# Tuning a minibinder against a Halogeometricum ArsR regulator

An arginine on a loop, able both to pair with acids and to lie against nonpolar side chains, marked the binding site on the target, an ArsR family transcriptional regulator from Halogeometricum.

Target sequence: MTMDSSTTDDSLPSDLEDILSPSNDRTFDDYLAMQDAIGDRTRFLVVYLLAHDDPHTSTRLADRVGVRPNTLHYHLNKLEDVGLVRKQPEATNGADVRDTHYEATAAGREILEHGVVRLIRRTDDSVEDSDP

Starting 71-residue minibinder: SAEVEAIVEEYSRRHRALGRELGLSEEVIEELMREAAEEAEGIEPEGVAVFFNPDLIEDELEWARRAAAAQ

Every complex described here was a computed model, and effects on binding were estimated from the modelled interfaces rather than measured.

At the start, the binder's E35 and E60 formed salt bridges with that arginine, R68, and its W63 lay against the same loop. Along the adjoining target helix, binder F51 covered N70, T71 and Y74, while binder E44 paired with K78. Each trial introduced one or more mutations into the template, meaning the best design so far.

## Trial 1: F52S

The loop mutation F52S was predicted to weaken binding greatly. F52 had only grazed target N70, yet with serine the binder could not be placed reliably. So faint a contact did not explain the loss; the ring may have supported the binder's own loop.

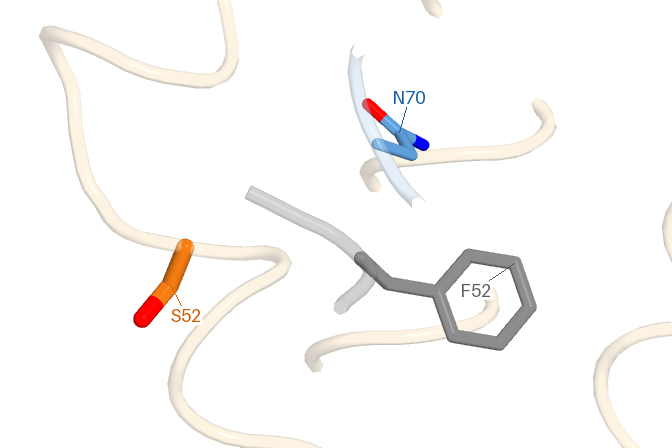
F52S laid onto the earlier pose, with the old side chain gray, the new one orange and target N70 blue. In every panel, a dashed line is a polar contact in that particular model; the text goes by what most predictions agree on, which may be fewer bonds.

## Trial 2: L56T

L56T, in the same loop, sharply weakened predicted binding. Leucine had rested against target N70 and H73, whereas the threonine variant gave no dependable complex. A shorter, more polar side chain probably could not replace that packing.

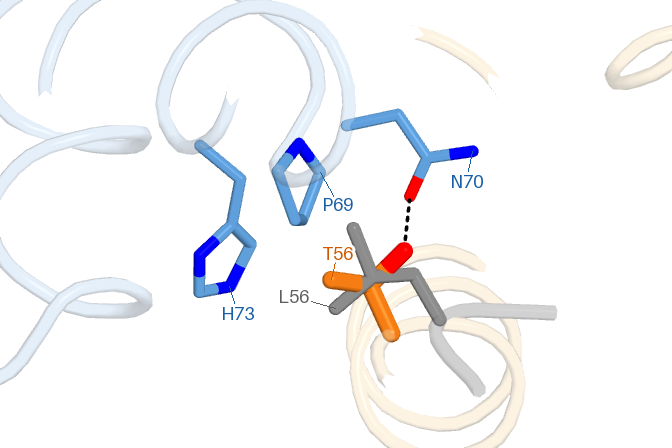
L56T beside target P69, N70 and H73.

## Trial 3: A36M

A36M, in helix 2, was predicted to strengthen binding, and this variant became the template. Alanine had scarcely reached target R68, while methionine packed against both R68 and N70. Its long, flexible chain likely filled space that a methyl group left empty.

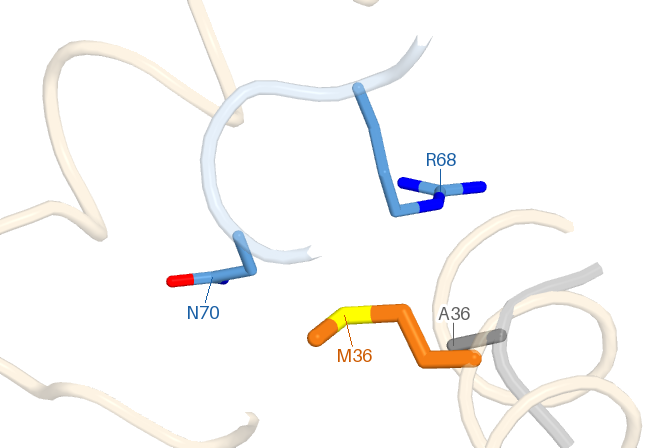
A36M beside target R68 and N70.

## Trial 4: I43V

Predicted binding weakened with the loop mutation I43V, so the template kept isoleucine. Both residues lay against target Y74. Binder V50 now met that ring too, but binder E39 stopped packing against target T71, suggesting that removing a single carbon disturbed the neighboring fit.

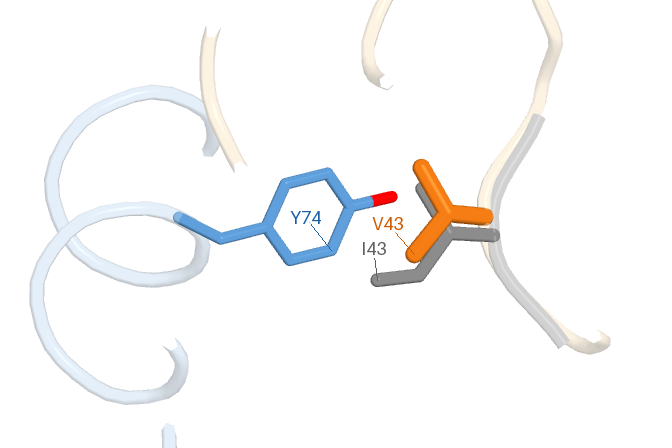
I43V beside target Y74.

## Trial 5: Y11T/E39H/I43W/L56S

Y11T/E39H/I43W/L56S was predicted to weaken binding severely. In the template, Y11 had hydrogen-bonded to target N70, E39 had engaged R68 and T71, I43 had met Y74, and L56 had touched N70, H73 and V97. The variant had no trustworthy placement. Losing leucine was a plausible cause given trial 2, but the effects could not be separated.

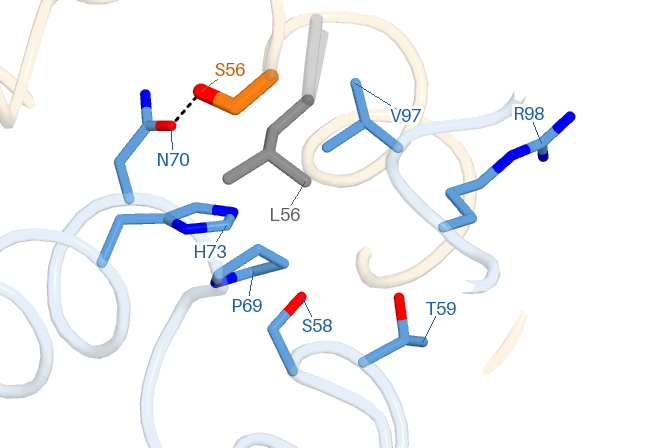
L56S among target residues including N70, H73 and V97.

## Trial 6: H15Y/A17E/L32N/W63Y

Together, H15Y/A17E/L32N/W63Y strengthened predicted binding, and all four joined M36 in the template. In helix 2, N32 made a hydrogen bond to target R68, which leucine had only brushed. In helix 4, Y63 kept tryptophan's packing against target R68 and P69 but gave up V67. Positions 15 and 17, in helix 1, had no lasting target contact before or after.

Some packing disappeared elsewhere: binder M36 and L56 against target N70, and binder E44 against Y74. A design could thus improve while shedding contacts, although no single mutation could be credited.

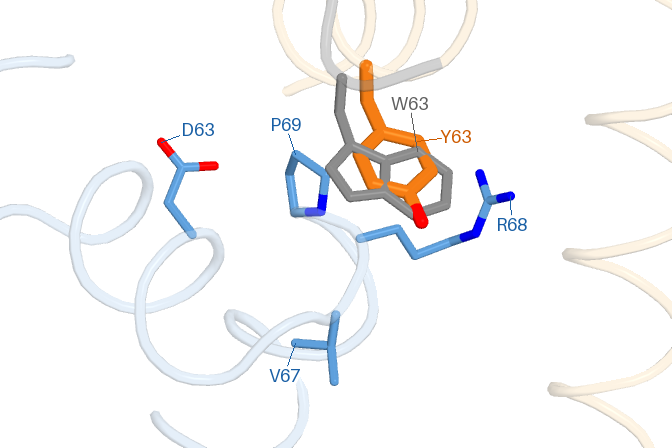
W63Y beside target D63, V67, R68 and P69.

## Trial 7: V50Q/L56K/E60K/Y63A

Much weaker binding was predicted for V50Q/L56K/E60K/Y63A. The binder shifted, position 50 moved from target N77 to Y74, and the other mutated positions disengaged. E60, in helix 4, had supplied a salt bridge to target R68 and a hydrogen bond to the N70 backbone. Lysine's positive charge likely suited that spot poorly, though lost packing at 56 and 63 may also have mattered.

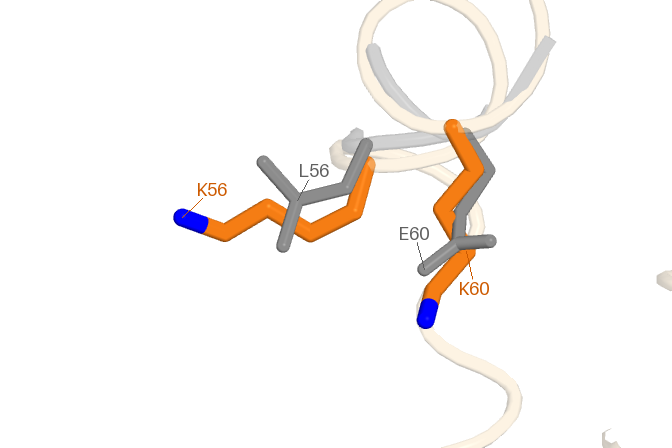
E60K and L56K, with the old binder laid onto the new pose.

## Trial 8: V50I

V50I, in helix 3, left predicted binding about the same and was not adopted. Isoleucine sat against target N77 as valine had, and its extra carbon found no new partner.

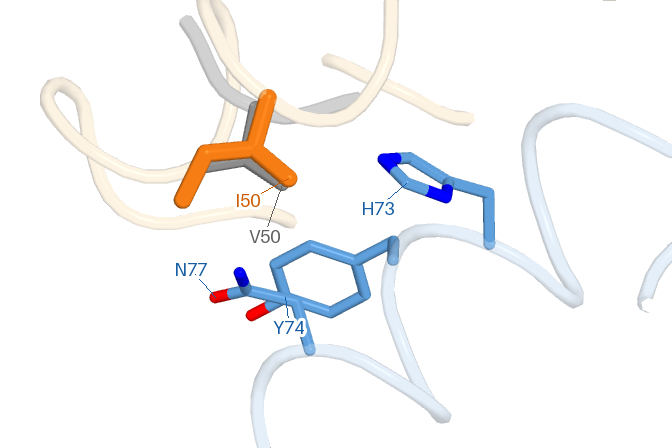
V50I beside target H73, Y74 and N77.

## Trial 9: E35Q

E35Q, in helix 2, made little difference to predicted binding, and the template kept glutamate. The salt bridge to target R68 became a hydrogen bond, while binder R66 gained a salt bridge to target D63. Either a neutral partner for the arginine sufficed here or the new pairing compensated.

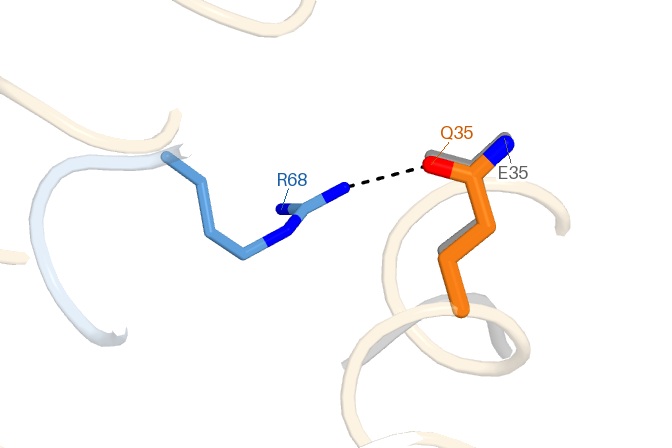
E35Q beside target R68.

## Trial 10: D59E

Predicted binding held steady with D59E, in helix 4, which was not carried forward. Aspartate had packed against target P69; the longer glutamate also reached target T59 and R98, forming a salt bridge with the latter. The cost of ordering and desolvating charged side chains may have offset those additions.

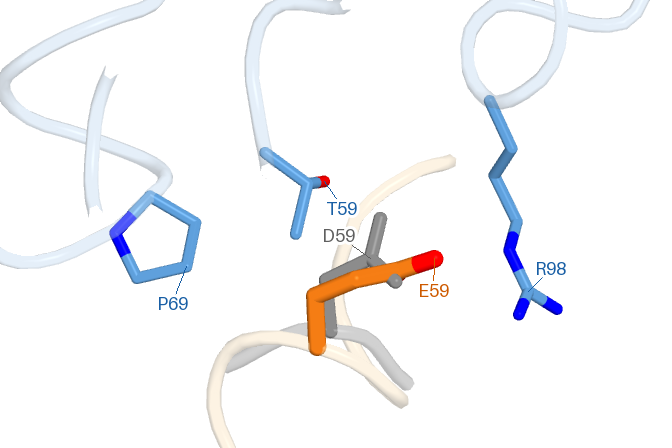
D59E beside target T59, P69 and R98.

## Trial 11: Y63F

Y63F was predicted to leave binding essentially unchanged, so tyrosine stayed. Phenylalanine preserved the packing against target R68 and P69, suggesting that the ring did the work and the hydroxyl was dispensable.

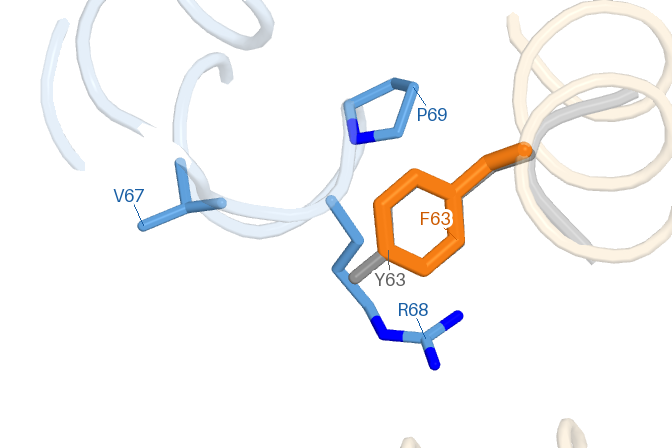
Y63F beside target V67, R68 and P69.

## Trial 12: Y11A/E44K/F52H/L56A

Y11A/E44K/F52H/L56A greatly weakened predicted binding. Y11's hydrogen bond to target N70 vanished, as did E44's links to Y74 and K78, a lysine likely to repel the new K44. The binder shifted, bringing H52 against target Y74 and A56 against N70 and H73, but its F51 no longer packed against N70 or T71. No one mutation could be blamed.

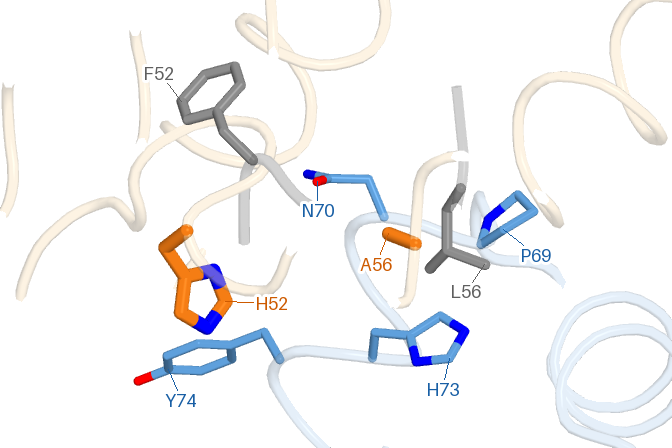
L56A and F52H beside target P69, N70, H73 and Y74.

## Trial 13: M36Y

M36Y alone was predicted to weaken binding by a wide margin. Tyrosine kept methionine's contact with target R68 and added packing and a hydrogen bond to N70, but binder F51 lost its own packing there. The rigid ring may have crowded out a more valuable interaction.

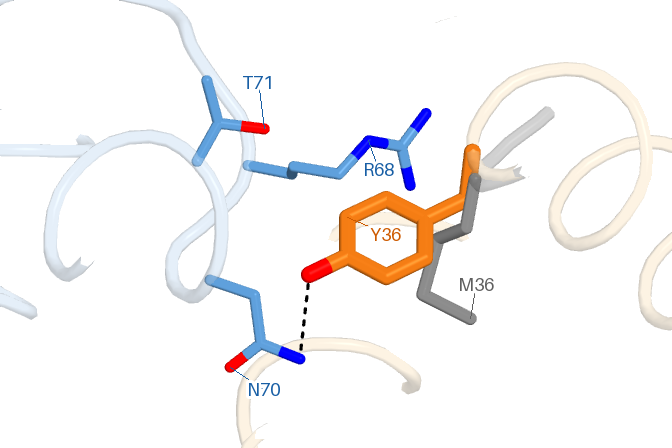
M36Y beside target R68, N70 and T71.

## Trial 14: Y11R/I43V/F51E/F52L

With Y11R/I43V/F51E/F52L, predicted binding became far weaker, and no credible arrangement emerged. F51, in helix 3, had spread across target N70, T71 and Y74, a surface that glutamate was probably ill suited to cover. However, I43V had already been unfavorable alone, and Y11's hydrogen-bonding group and F52's ring were replaced as well.

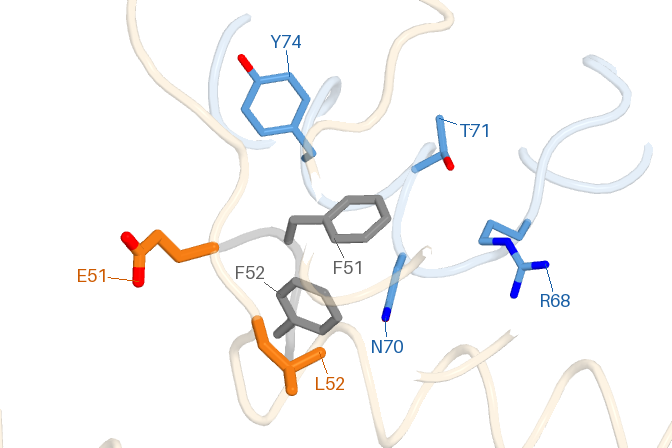
F51E and F52L laid onto the earlier pose, with target R68, N70, T71 and Y74.

## Trial 15: E35K/E58D/E60T/Y63I

E35K/E58D/E60T/Y63I was expected to weaken binding substantially. The salt bridges from E35 and E60 to target R68 were gone, and K35 put a like charge beside it. D58 lost glutamate's pairing with target R98, T60 only hydrogen-bonded to N70, and I63 touched only P69. Stripping the arginine of partners was a likely contributor.

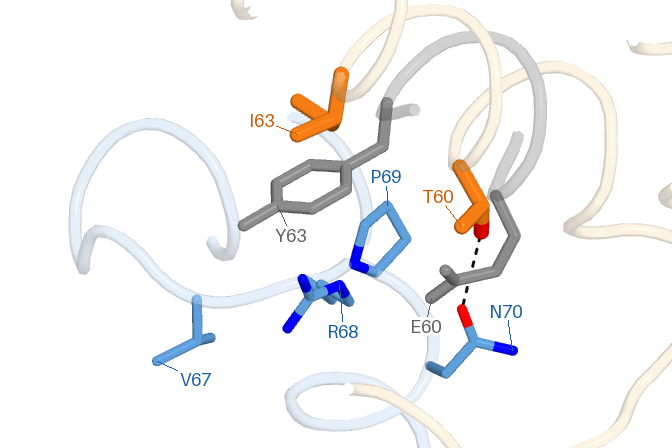
E60T and Y63I beside target V67, R68, P69 and N70.

## Trial 16: A2P/E21A/M36F/G47N

A large weakening of binding was predicted for A2P/E21A/M36F/G47N. Positions 2 and 21 had no consistent target contact in either design, while N47 packed against target Y74, which glycine had skimmed. F36 reached target N70 as well as R68, and binder F51 lost packing against N70 and T71. This echo of M36Y suggested crowding by a ring, though M36F was never tested alone.

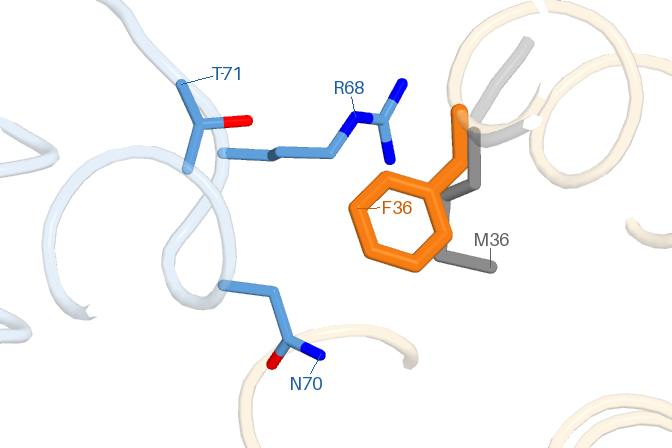
M36F beside target R68, N70 and T71.

## Trial 17: N32M

N32M had no clear effect on predicted binding, and asparagine remained in the template. Methionine traded the hydrogen bond to target R68 for a glancing contact. That bond therefore seemed optional, a caution against crediting it for the gain in trial 6.

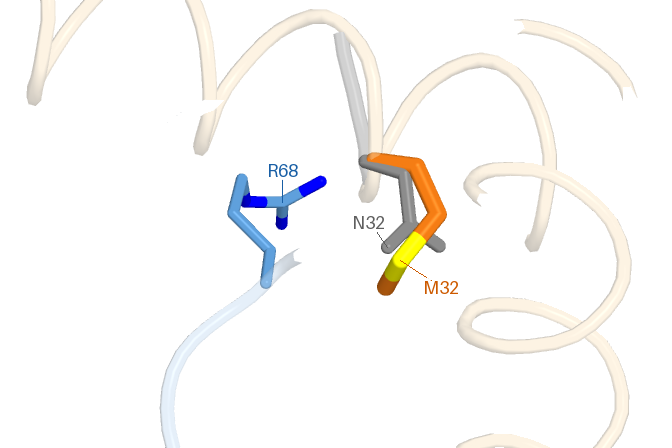
N32M beside target R68.

## Trial 18: Y11L/N32E/L56T/Y63D

Y11L/N32E/L56T/Y63D weakened predicted binding drastically. The replaced residues had contacted target N70, R68, H73 and P69, and the variant could not be positioned with confidence. L56T had caused a similar collapse alone, and adding acids at positions facing R68 brought no rescue in this combination.

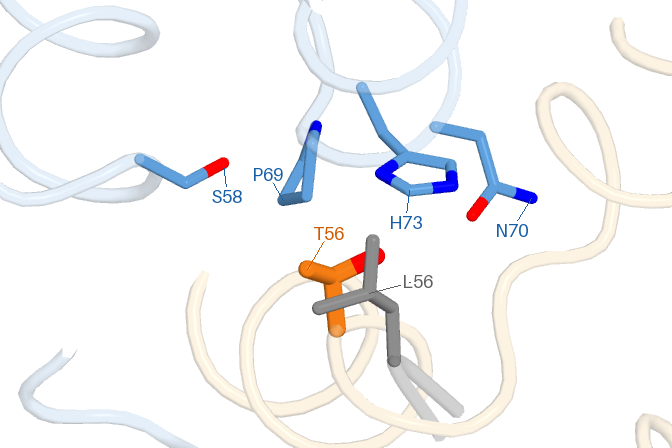
L56T laid onto the earlier pose, with target S58, P69, N70 and H73.

## Trial 19: D59N

D59N was roughly neutral for predicted binding and was not kept. Asparagine retained the packing against target P69 and added a hydrogen bond to target T59. Together with D59E, this suggested that neither charge nor exact length was critical here.

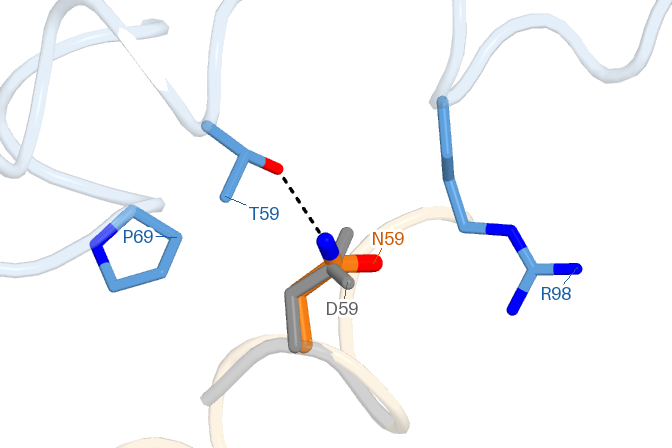
D59N beside target T59, P69 and R98.

## The final design

The best design was the template from trial 6, carrying H15Y/A17E/L32N/A36M/W63Y. It was predicted to bind far more strongly than the start, with a confidently modelled interface.

Final sequence: SAEVEAIVEEYSRRYRELGRELGLSEEVIEENMREMAEEAEGIEPEGVAVFFNPDLIEDELEYARRAAAAQ

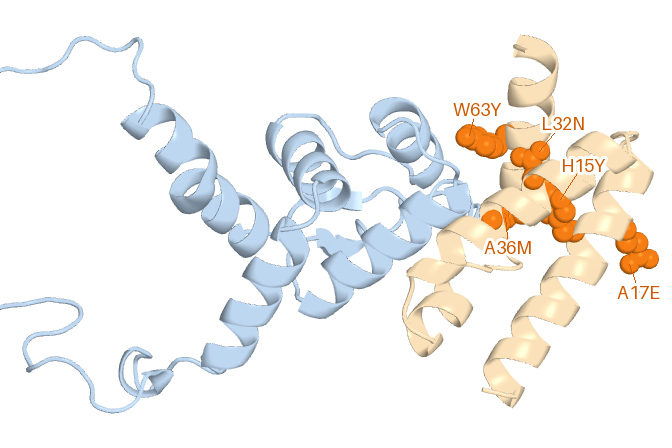
The final complex, with the target pale blue, the binder pale orange and the side chains changed by H15Y/A17E/L32N/A36M/W63Y as orange spheres.

## What this target wants from a binder

Around target R68, the predictions favored acidic partners combined with close packing: glutamate at binder position 60, glutamate or glutamine at 35, flexible methionine at 36, and tyrosine or phenylalanine at 63. Along the target helix, they favored hydrophobic binder residues, with F51 across N70, T71 and Y74, I43 against Y74, L56 against H73, and F52 as a probable loop support. Binder Y11, E39, E44 and E58 added polar links to target N70, T71, K78 and R98, respectively, although these residues, like F51 and E60, were only mutated in groups.

Binder positions 32, 50 and 59 tolerated the single mutations tried, without benefit. The predictions disfavored shortening I43, placing small polar residues at 52 or 56, and putting an aromatic ring at 36. They also ran against combinations that turned the acids facing target R68 or K78 into lysines.